# Redesigning an antibody Fv against a DUF2867 protein

The target was a DUF2867 domain-containing protein from Acetobacteraceae: MAFRTTVTKRTPPRESSLTDWYTGADFIDSYEVALPPAYTVDMRVIAQSVFGKPTLWFRALLFIRDIVMARFNVKTSSGLRQSGNEDKINFFSVLASHSDEIILGANDTHLDFRLSLLVQRAANGPSRLSATTVVHCHNRLGQIYITVIAPFHRMVVISNLRRAAANGFGHE

The starting Fv, with its heavy chain (HC) and light chain (LC) each numbered sequentially: VH: EVKLEESGGGLVQPGGSLKLSCAASGFDLDDYYMSWVRQTPDKRLELVAATRAFGGSTYYPDSVKGRFTISRDRAKNTLYLQMSSLKSEDTAMYYCTRGKYTISSRIDYWGQGTLVTVSA VL: DIVMTQSQKFMSTSVGDRVTVTCKASQNVNIQVAWYQQKPGQSPKGLIYSASTRASGVPDRFIGSGSGTDFTLTISNVQSGDLAEYFCQQSFNDNRTFGAGTKLELK

Backbone model:
């Protein structure tokens, strides 16, 4: 019998290391899904499963962002430059890598965003995975962008979580 | 006013046990990332136990895993560190610390510390 | 474990000087570095987080910088109250390791 993979919208977890970003956020949402029973948690494997292969919707969001940026001749700020070795999953820099939470993100001229994948263990039942997105806009163009893409963002996150759950969040 | 008061330190023989307490006032302990940081005689600092808010996960470095246990008593607003199988290298000043659980290492309050000496 | 290395244990200075304390991580920690000040007989106090953001109440003369593996704390216009030990700490992973400290002494 297949494990149920219902993705549910939730209040952003208070346990997350992103909590100081929740205040003043221009966009914030959170989705939760059950991990398979007896899953051995590895946050990098989970993050690669959820964000490692962009969906069509995610590529469309990047394309829209690039068109908007090109139209206004806005350069990527120095905040996107990093020294040393890159540590990335797809397009996202790894900002923190803990045993139960991984934080991804990017800074842009118009907005900064953070993605949290947090595993919360349950005394009774399977562990839960929460995916939280937080965005801080720098200007009106960033605010317009996030307003336009909000419904598509929801579809992307849900789709990625469903796909990752269908594949057992990586190897097994 | 935020205040952290540690107690329970003292002299103990190797292999012994000790329970440290940290009485918190001015905030609800359960709402914060709480930890114990020790400072050895050579002034080195080491995180030895941490716990997330709301009964979340705990963390221990390999140096103390299996010997130290962090816990909280929500009714007394008190954080504990149960130490067992103590070794001479555990001799240190033990600080109770509060942090907002953020991706930055933001310990915003430190207690005054309680001294633990492990000596034959 | 991520090792945070502060190569100088001691630095001598005079009031009014500019000093730079360095901290090197054994691997990329992005900007997840904090700096703490500990005066003799006192508990540590947070100065800088996220490599360059000053904690509330910290004077502008304390300047943090760096990303990846190389981090600095610069103190301009050193005052007698700044004579203390300074520690870096990474928060990129769970062990949140500290550097060994750099003690700033009056010349």
């Amino acid at each position: 019998m297949a494990f149920r993979t219902t993705v549910t919208k939730r209040t952003p977890p208070r346990e997350s290391s992103l909590t100081d970003w929740y205040t003043g956020a221009d966009f914030i949402d959170s989705y939760e899904v059950a991990l398979p029973p007896a899953y051995t948690v590895d946050m990098r494997v989970i993050a690669q499963s959820v964000f490692g292969k962009p969906t069509l919707w995610f590529r469309a969001l990047l394309f829209i962002r690039d068109i908007v940026m090109a139209r206004f001749n806005v350069k990527t700020s120095s905040g996107l430059r990093q020294s040393g070795n890159e540590d990335k999953i797809n397009f996202f820099s790894v900002l923190a890598s803990h045993s139960d939470e991984i934080i991804l993100g990017a800074n842009d001229t118009h907005l900064d965003f953070r993605l949290s994948l947090l595993v919360q263990r349950a005394a009774n039942g399977p562990s839960r995975l929460s995916a939280t997105t937080v965005v801080h806009c720098h200007n009106r163009l960033g605010q317009i962008y996030i307003t336009v893409i909000a419904p598509f963002h929801r579809m992307v996150v849900i789709s990625n979580l469903r796909r990752a759950a269908a594949n057992g969040f990586g190897h097994e | 006013e935020v205040k952290l008061e540690e107690s329970g330190g003292g002299l103990v023989q190797p292999g012994g046990s000790l329970k440290l307490s940290c009485a918190a006032s001015g905030f609800d302990l359960d709402d914060y990332y709480m930890s114990w940081v020790r400072q050895t005689p050579d002034k080195r600092l080491e995180l030895v136990a941490a716990t997330r808010a709301f009964g979340g996960s705990t963390y221990y470095p390999d140096s103390v895993k299996g010997r130290f246990t962090i816990s909280r008593d929500r009714a007394k607003n008190t954080l504990y560190l149960q130490m067992s199988s103590l070794k001479s290298e555990d001799t240190a000043m033990y600080y109770c610390t509060r942090g907002k659980y953020t991706i930055s290492s933001r310990i915003d309050y430190w207690g005054q510390g309680t001294l633990v000496t492990v000596s034959a | 474990d991520i090792v945070m290395t502060q190569s100088q244990k001691f630095m001598s200075t005079s009031v009014g000087d500019r000093v730079t304390v360095t901290c090197k991580a054994s691997q990329n920690v992005n900007i997840q570095v904090a700096w703490y000040q500990q005066k003799p007989g006192q508990s540590p106090k947070g100065l800088i987080y996220s490599a360059s953001t000053r904690a509330s109440g910290v004077p502008d003369r304390f300047i943090g910088s760096g990303s990846g593996t190389d981090f600095t704390l610069t103190i301009s216009n050193v005052q007698s109250g700044d004579l203390a030990e300074y520690f870096c700490q990474q928060s990129f992973n769970d062990n949140r390791t500290f550097g060994a400290g750099t003690k700033l002494e009056l010349k």

All structures and outcomes here are computed predictions, and none was tested experimentally.

Candidate 1. With HC D31E + Y101P, the predicted association with the target seemed to improve, and this design became the parent. In CDR-H3, proline gave up the tyrosine's packing on target Ser16 and Ser17 but kept the backbone hydrogen bond to Thr19. In CDR-H1, Glu31 lost the aspartate's marginal contact with target Arg14. HC Arg52 gained a hydrogen bond to target Ser17. Proline may have stiffened the loop usefully, although neither substitution was tried alone.

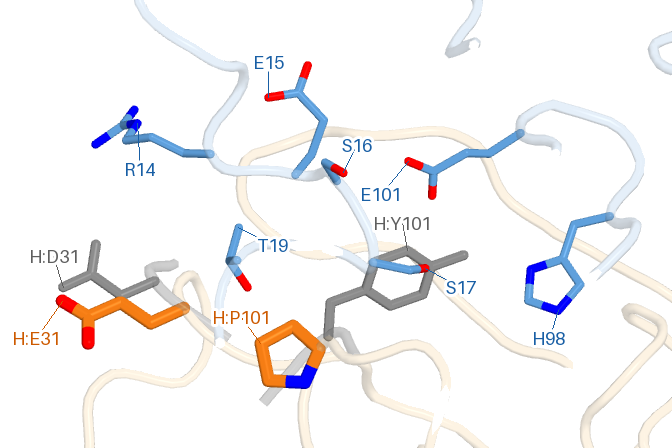
HC D31E + Y101P near target Arg14, Ser17 and Thr19, with old side chains gray, new ones orange and target residues blue. Each close-up shows one of several predicted models, with close polar atoms joined by dashes; only those that persist from model to model count as bonds in the text.

Candidate 2. Following HC R52K + F54A, the target was predicted to be bound about as well as by the parent, which was kept. In CDR-H2, Lys52 retained the salt bridge to target Asp100 and reached His98, but lost the links to Glu15, Ser17 and Glu101. HC Ala54 still lay against target Arg14 and Glu15, suggesting that this contact did not need a ring.

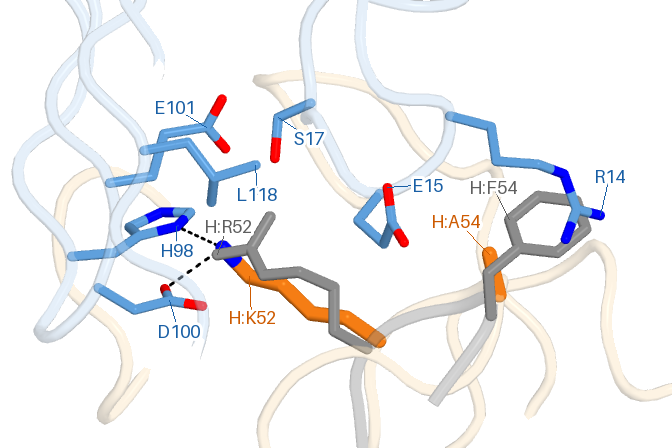
HC R52K + F54A beside target Arg14, Glu15, Asp100 and Glu101.

Candidate 3. The modelled effect of LC F92I + D94Y on binding, judged against the parent, was a large reduction. In CDR-L3, Phe92 had covered target Val94 through Ser97 and paired its backbone with Ser97, while LC Asp94 had hydrogen-bonded to target Ser99. The variant could not be placed reliably, so its contacts were unknown. Losing the flat ring, crowding a small polar site, or both could have been responsible.

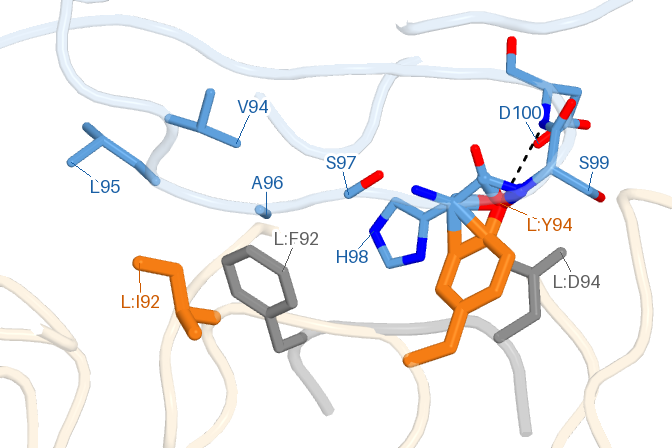
LC F92I + D94Y with target Val94 through Asp100.

Candidate 4. After HC R52S + T102Y and LC F92V + R96T, the computed interface was plausibly far less stable. No trustworthy complex emerged. Serine could not replace the salt bridges from HC Arg52 to target Asp100 and Glu101, and valine offered the target strand less surface than LC Phe92 had. HC Thr102 had rested on target Asp20 and LC Arg96 had only grazed His98, but blame could not be divided.

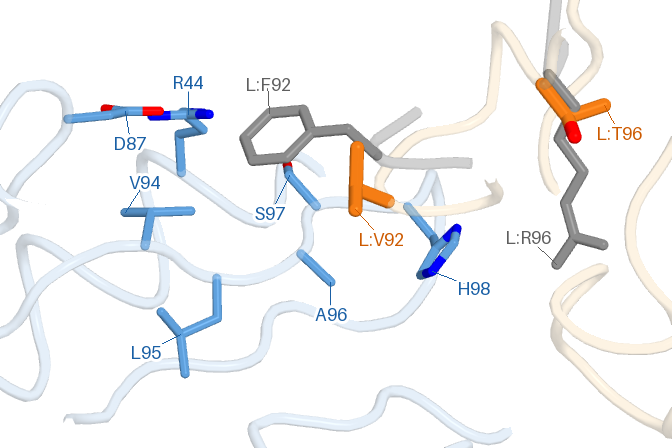
LC F92V + R96T with target Val94 through His98.

Candidate 5. HC T102F and LC N30L + S91D + D94N sent predicted binding far down from the parent's level. The original residues had met target Asp20, Leu95, His98 and Ser99, respectively. With no dependable structure for the variant, the cause stayed open, though burying a new charge at LC position 91 was one possibility.

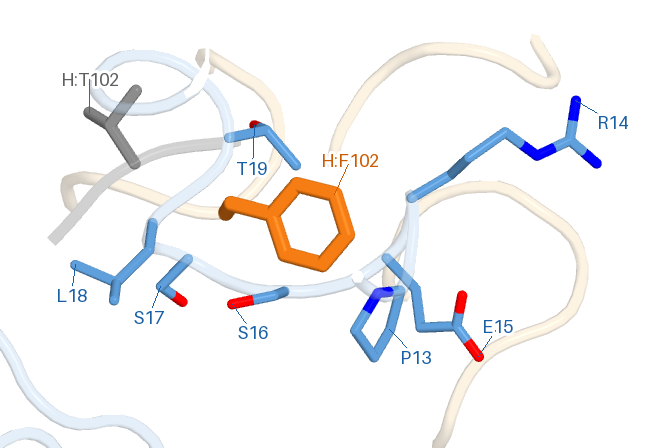
HC T102F, laid onto the parent's pose, near target Pro13 through Thr19.

Candidate 6. With HC I103L + S104A, the modelled association seemed to hold, and the parent stayed. Leucine preserved the backbone pairing with target Ser17 and the packing against target Ile103, while touching Leu95 in place of Ala96. A similar hydrophobic side chain apparently served this patch equally well. Neither serine nor alanine at HC position 104 made a lasting contact.

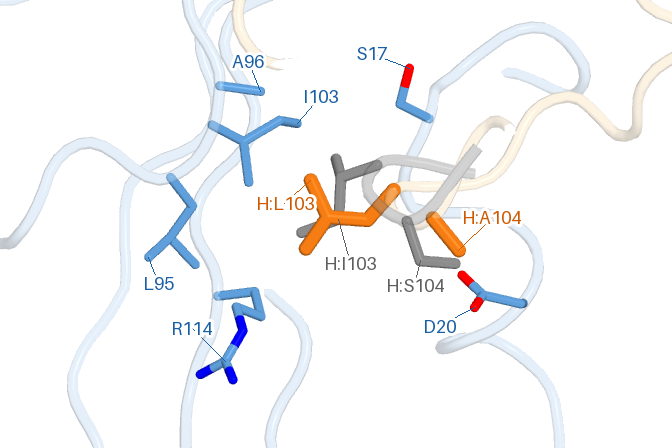
HC I103L + S104A near target Ser17, Leu95, Ala96 and Ile103.

Candidate 7. Following HC G99A + I107V + D108M and LC R96H, the target was expected to be bound better than by the parent, and all were carried forward. None of the new residues steadily touched the target, so any benefit was probably indirect, perhaps through the shape of CDR-H3. HC Ser57 gained hydrogen bonds to target Ser99 and Asp100. HC Arg52 gained one to target His98, while losing its bond to Glu15 and its salt bridge to Asp100.

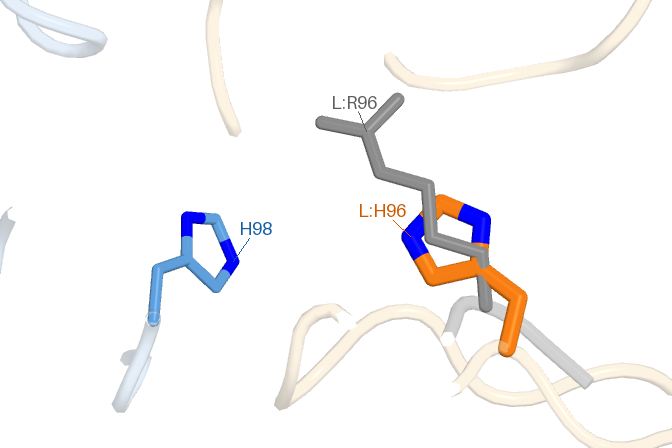
LC R96H beside target His98.

Candidate 8. The effect of HC S57N + T102K + S104N and LC F92Y on predicted binding was a steep reduction. New hydrogen bonds did form, from LC Tyr92 to target Arg44 and Asp87, and from HC Asn57 to target Val119 and Arg121. However, the parent's bonds from HC Ser57 to target Ser99 and from HC Ser104 to target Asp20 disappeared. The small serines may have fitted better, and new polar contacts do not always repay the cost of shedding water.

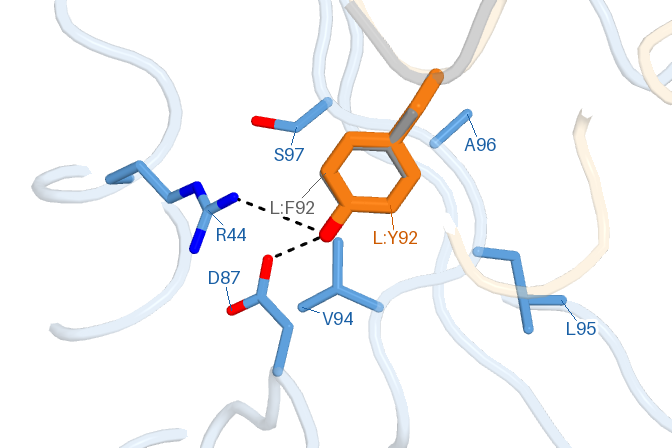
LC F92Y with target Arg44, Asp87 and Val94 through Ser97.

Candidate 9. The modelled interface after HC F54G + T102F + I103L + V107D was plausibly less stable. HC Gly54 scarcely reached target Arg14 and Glu15, and HC Phe102 left target Asp20 for Ala96. HC Leu103 moved to target Arg114 and lost its backbone pairing with Ser17. Since leucine had been tolerated in candidate 6, its companions probably displaced the loop.

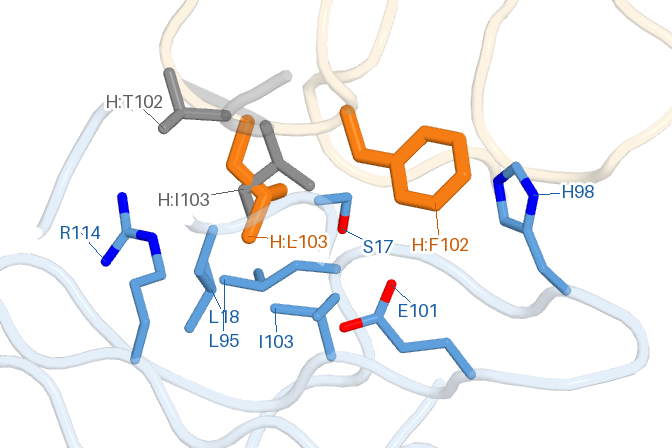
HC T102F + I103L, with the parent laid onto the new pose, near target Ser17, Leu95 and Arg114.

Candidate 10. HC I103T + S104A left predicted binding far below the parent's. Threonine lost the backbone pairing with target Ser17 and the packing on target Ala96 and Ile103, merely brushing Asp20. A smaller, polar side chain likely suited that hydrophobic patch poorly. Alanine could have contributed too, because HC Ser104 in this parent, unlike the earlier one, hydrogen-bonded to target Asp20.

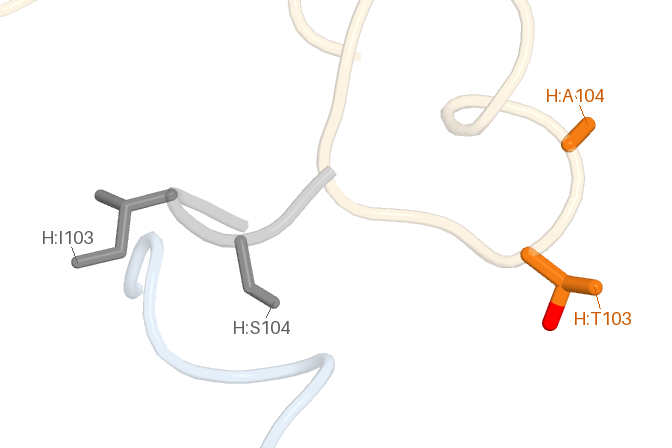
HC I103T + S104A, with the parent laid onto the new pose and no target residue near enough to draw.

Candidate 11. With HC S57K + I103L, the computed association seemed to deteriorate sharply. Leucine kept the isoleucine's contacts, which pointed suspicion at the lysine. It only leaned on target Ser99, where serine had hydrogen-bonded to both Ser99 and Asp100. A positive charge near an acidic loop apparently could not stand in for a short, well-placed hydroxyl.

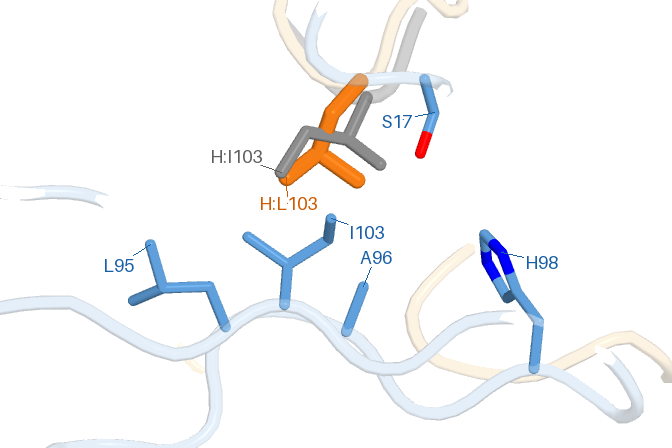
HC I103L among target Ser17, Ala96 and Ile103.

Candidate 12. Following HC R52Y + T102A and LC N30F + F92P, the target was predicted to be bound far worse than by the parent. The variant found no convincing binding position. Proline lacks both the ring of LC Phe92 and a backbone NH, which could have undone the pairing with target Ser97. The other substitutions removed the charge facing target Glu101 and altered residues that had touched Ser17, Asp20 and Leu95.

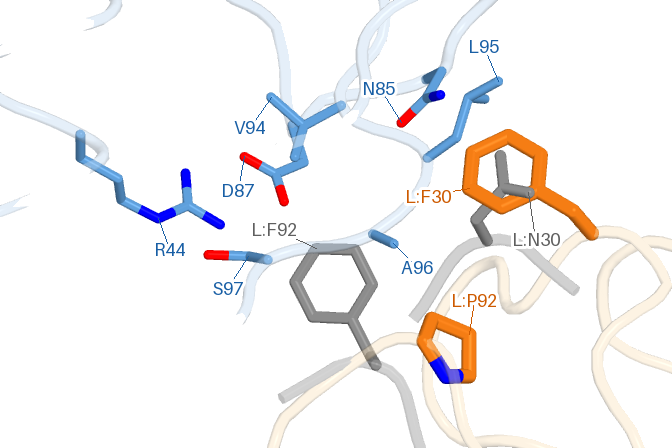
LC N30F + F92P near target Asn85 and Val94 through Ser97.

Candidate 13. The predicted effect of HC F54L + R106N on binding was neutral, so the parent remained. Leucine took over the packing on target Arg14 and Glu15, and HC Arg106 had only skimmed target Ser17 and His98. A new salt bridge from HC Glu31 to target Arg14 may have offset lost hydrogen bonds to Ser17.

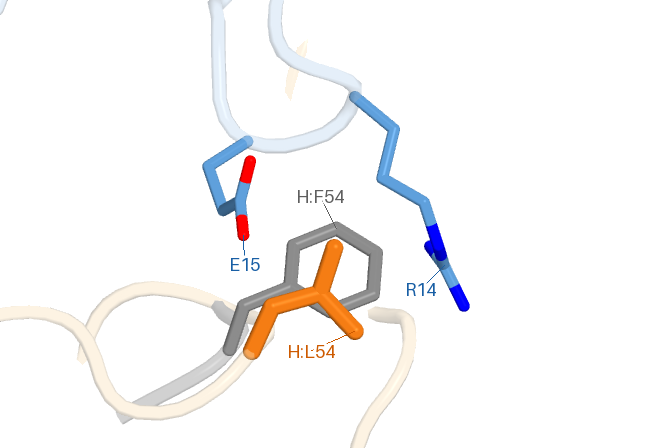
HC F54L beside target Arg14 and Glu15.

Candidate 14. After HC R52H and LC F92W, the modelled interface was plausibly as stable as before, and neither substitution was adopted. Tryptophan kept the backbone pairing with target Ser97 and most of the packing, adding a hydrogen bond to the Val94 backbone. Histidine simply rested against target His98, with no salt bridge. Either HC Arg52 was dispensable or the tryptophan compensated.

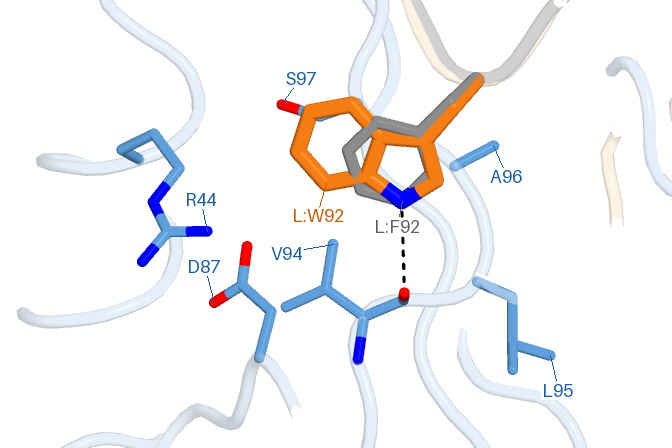
LC F92W alongside target Val94 through Ser97.

Candidate 15. HC F54G + T58N + P101F + V107D brought expected binding sharply down from the parent's level. HC Phe101 spread over target Ser17, Thr19 and Asp20, while HC Thr102 shifted to target His98 and HC Ile103 lost its backbone pairing with Ser17. The bulky ring may have pushed the loop aside. However, F54G, which again loosened the contact with target Arg14 and Glu15, and the noncontacting V107D were shared with candidate 9 and also remained suspects.

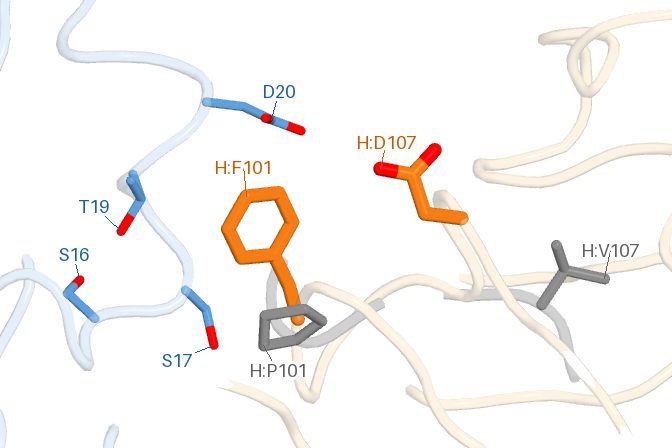
HC P101F + V107D with target Ser16, Ser17, Thr19 and Asp20.

The best design was candidate 7, predicted to bind far better than the start, with a confidently modelled interface. It carried HC D31E + G99A + Y101P + I107V + D108M and LC R96H.

Its sequence: VH: EVKLEESGGGLVQPGGSLKLSCAASGFDLDEYYMSWVRQTPDKRLELVAATRAFGGSTYYPDSVKGRFTISRDRAKNTLYLQMSSLKSEDTAMYYCTRAKPTISSRVMYWGQGTLVTVSA VL: DIVMTQSQKFMSTSVGDRVTVTCKASQNVNIQVAWYQQKPGQSPKGLIYSASTRASGVPDRFIGSGSGTDFTLTISNVQSGDLAEYFCQQSFNDNHTFGAGTKLELK

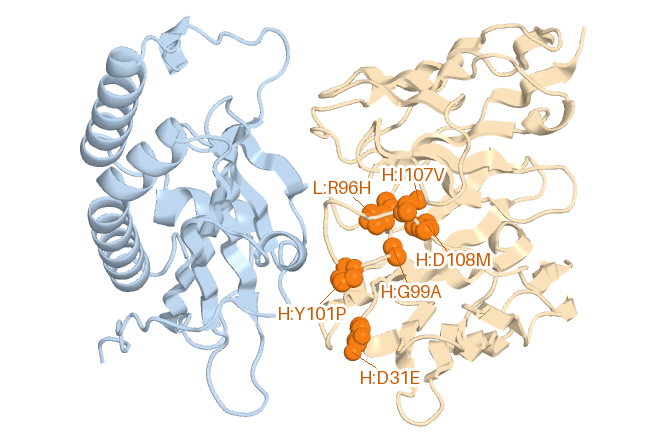
The final complex, with the target pale blue, the binder pale orange and side chains that differ from the start as orange spheres.

The predictions favored a binder anchored by LC position 92 and HC position 103. The first suited phenylalanine, or perhaps tryptophan, lying along target Val94 through Ser97. The second suited isoleucine or leucine, with its backbone paired to target Ser17. Around them, short polar side chains supplied hydrogen bonds: HC Ser57 and LC Asp94 to the target's Ser99 loop, and HC Ser104 to target Asp20. HC position 52 accepted lysine or histidine in the combinations tried, and position 54 accepted alanine or leucine.

The predicted gains came from groups of substitutions that left the anchors intact and may have tuned CDR-H3. The changes to avoid, all judged in combinations, were aliphatic residues or proline at LC 92, threonine at HC 103, longer side chains at HC 57, added bulk at HC 101 or 102, and glycine at HC 54 together with aspartate at HC 107.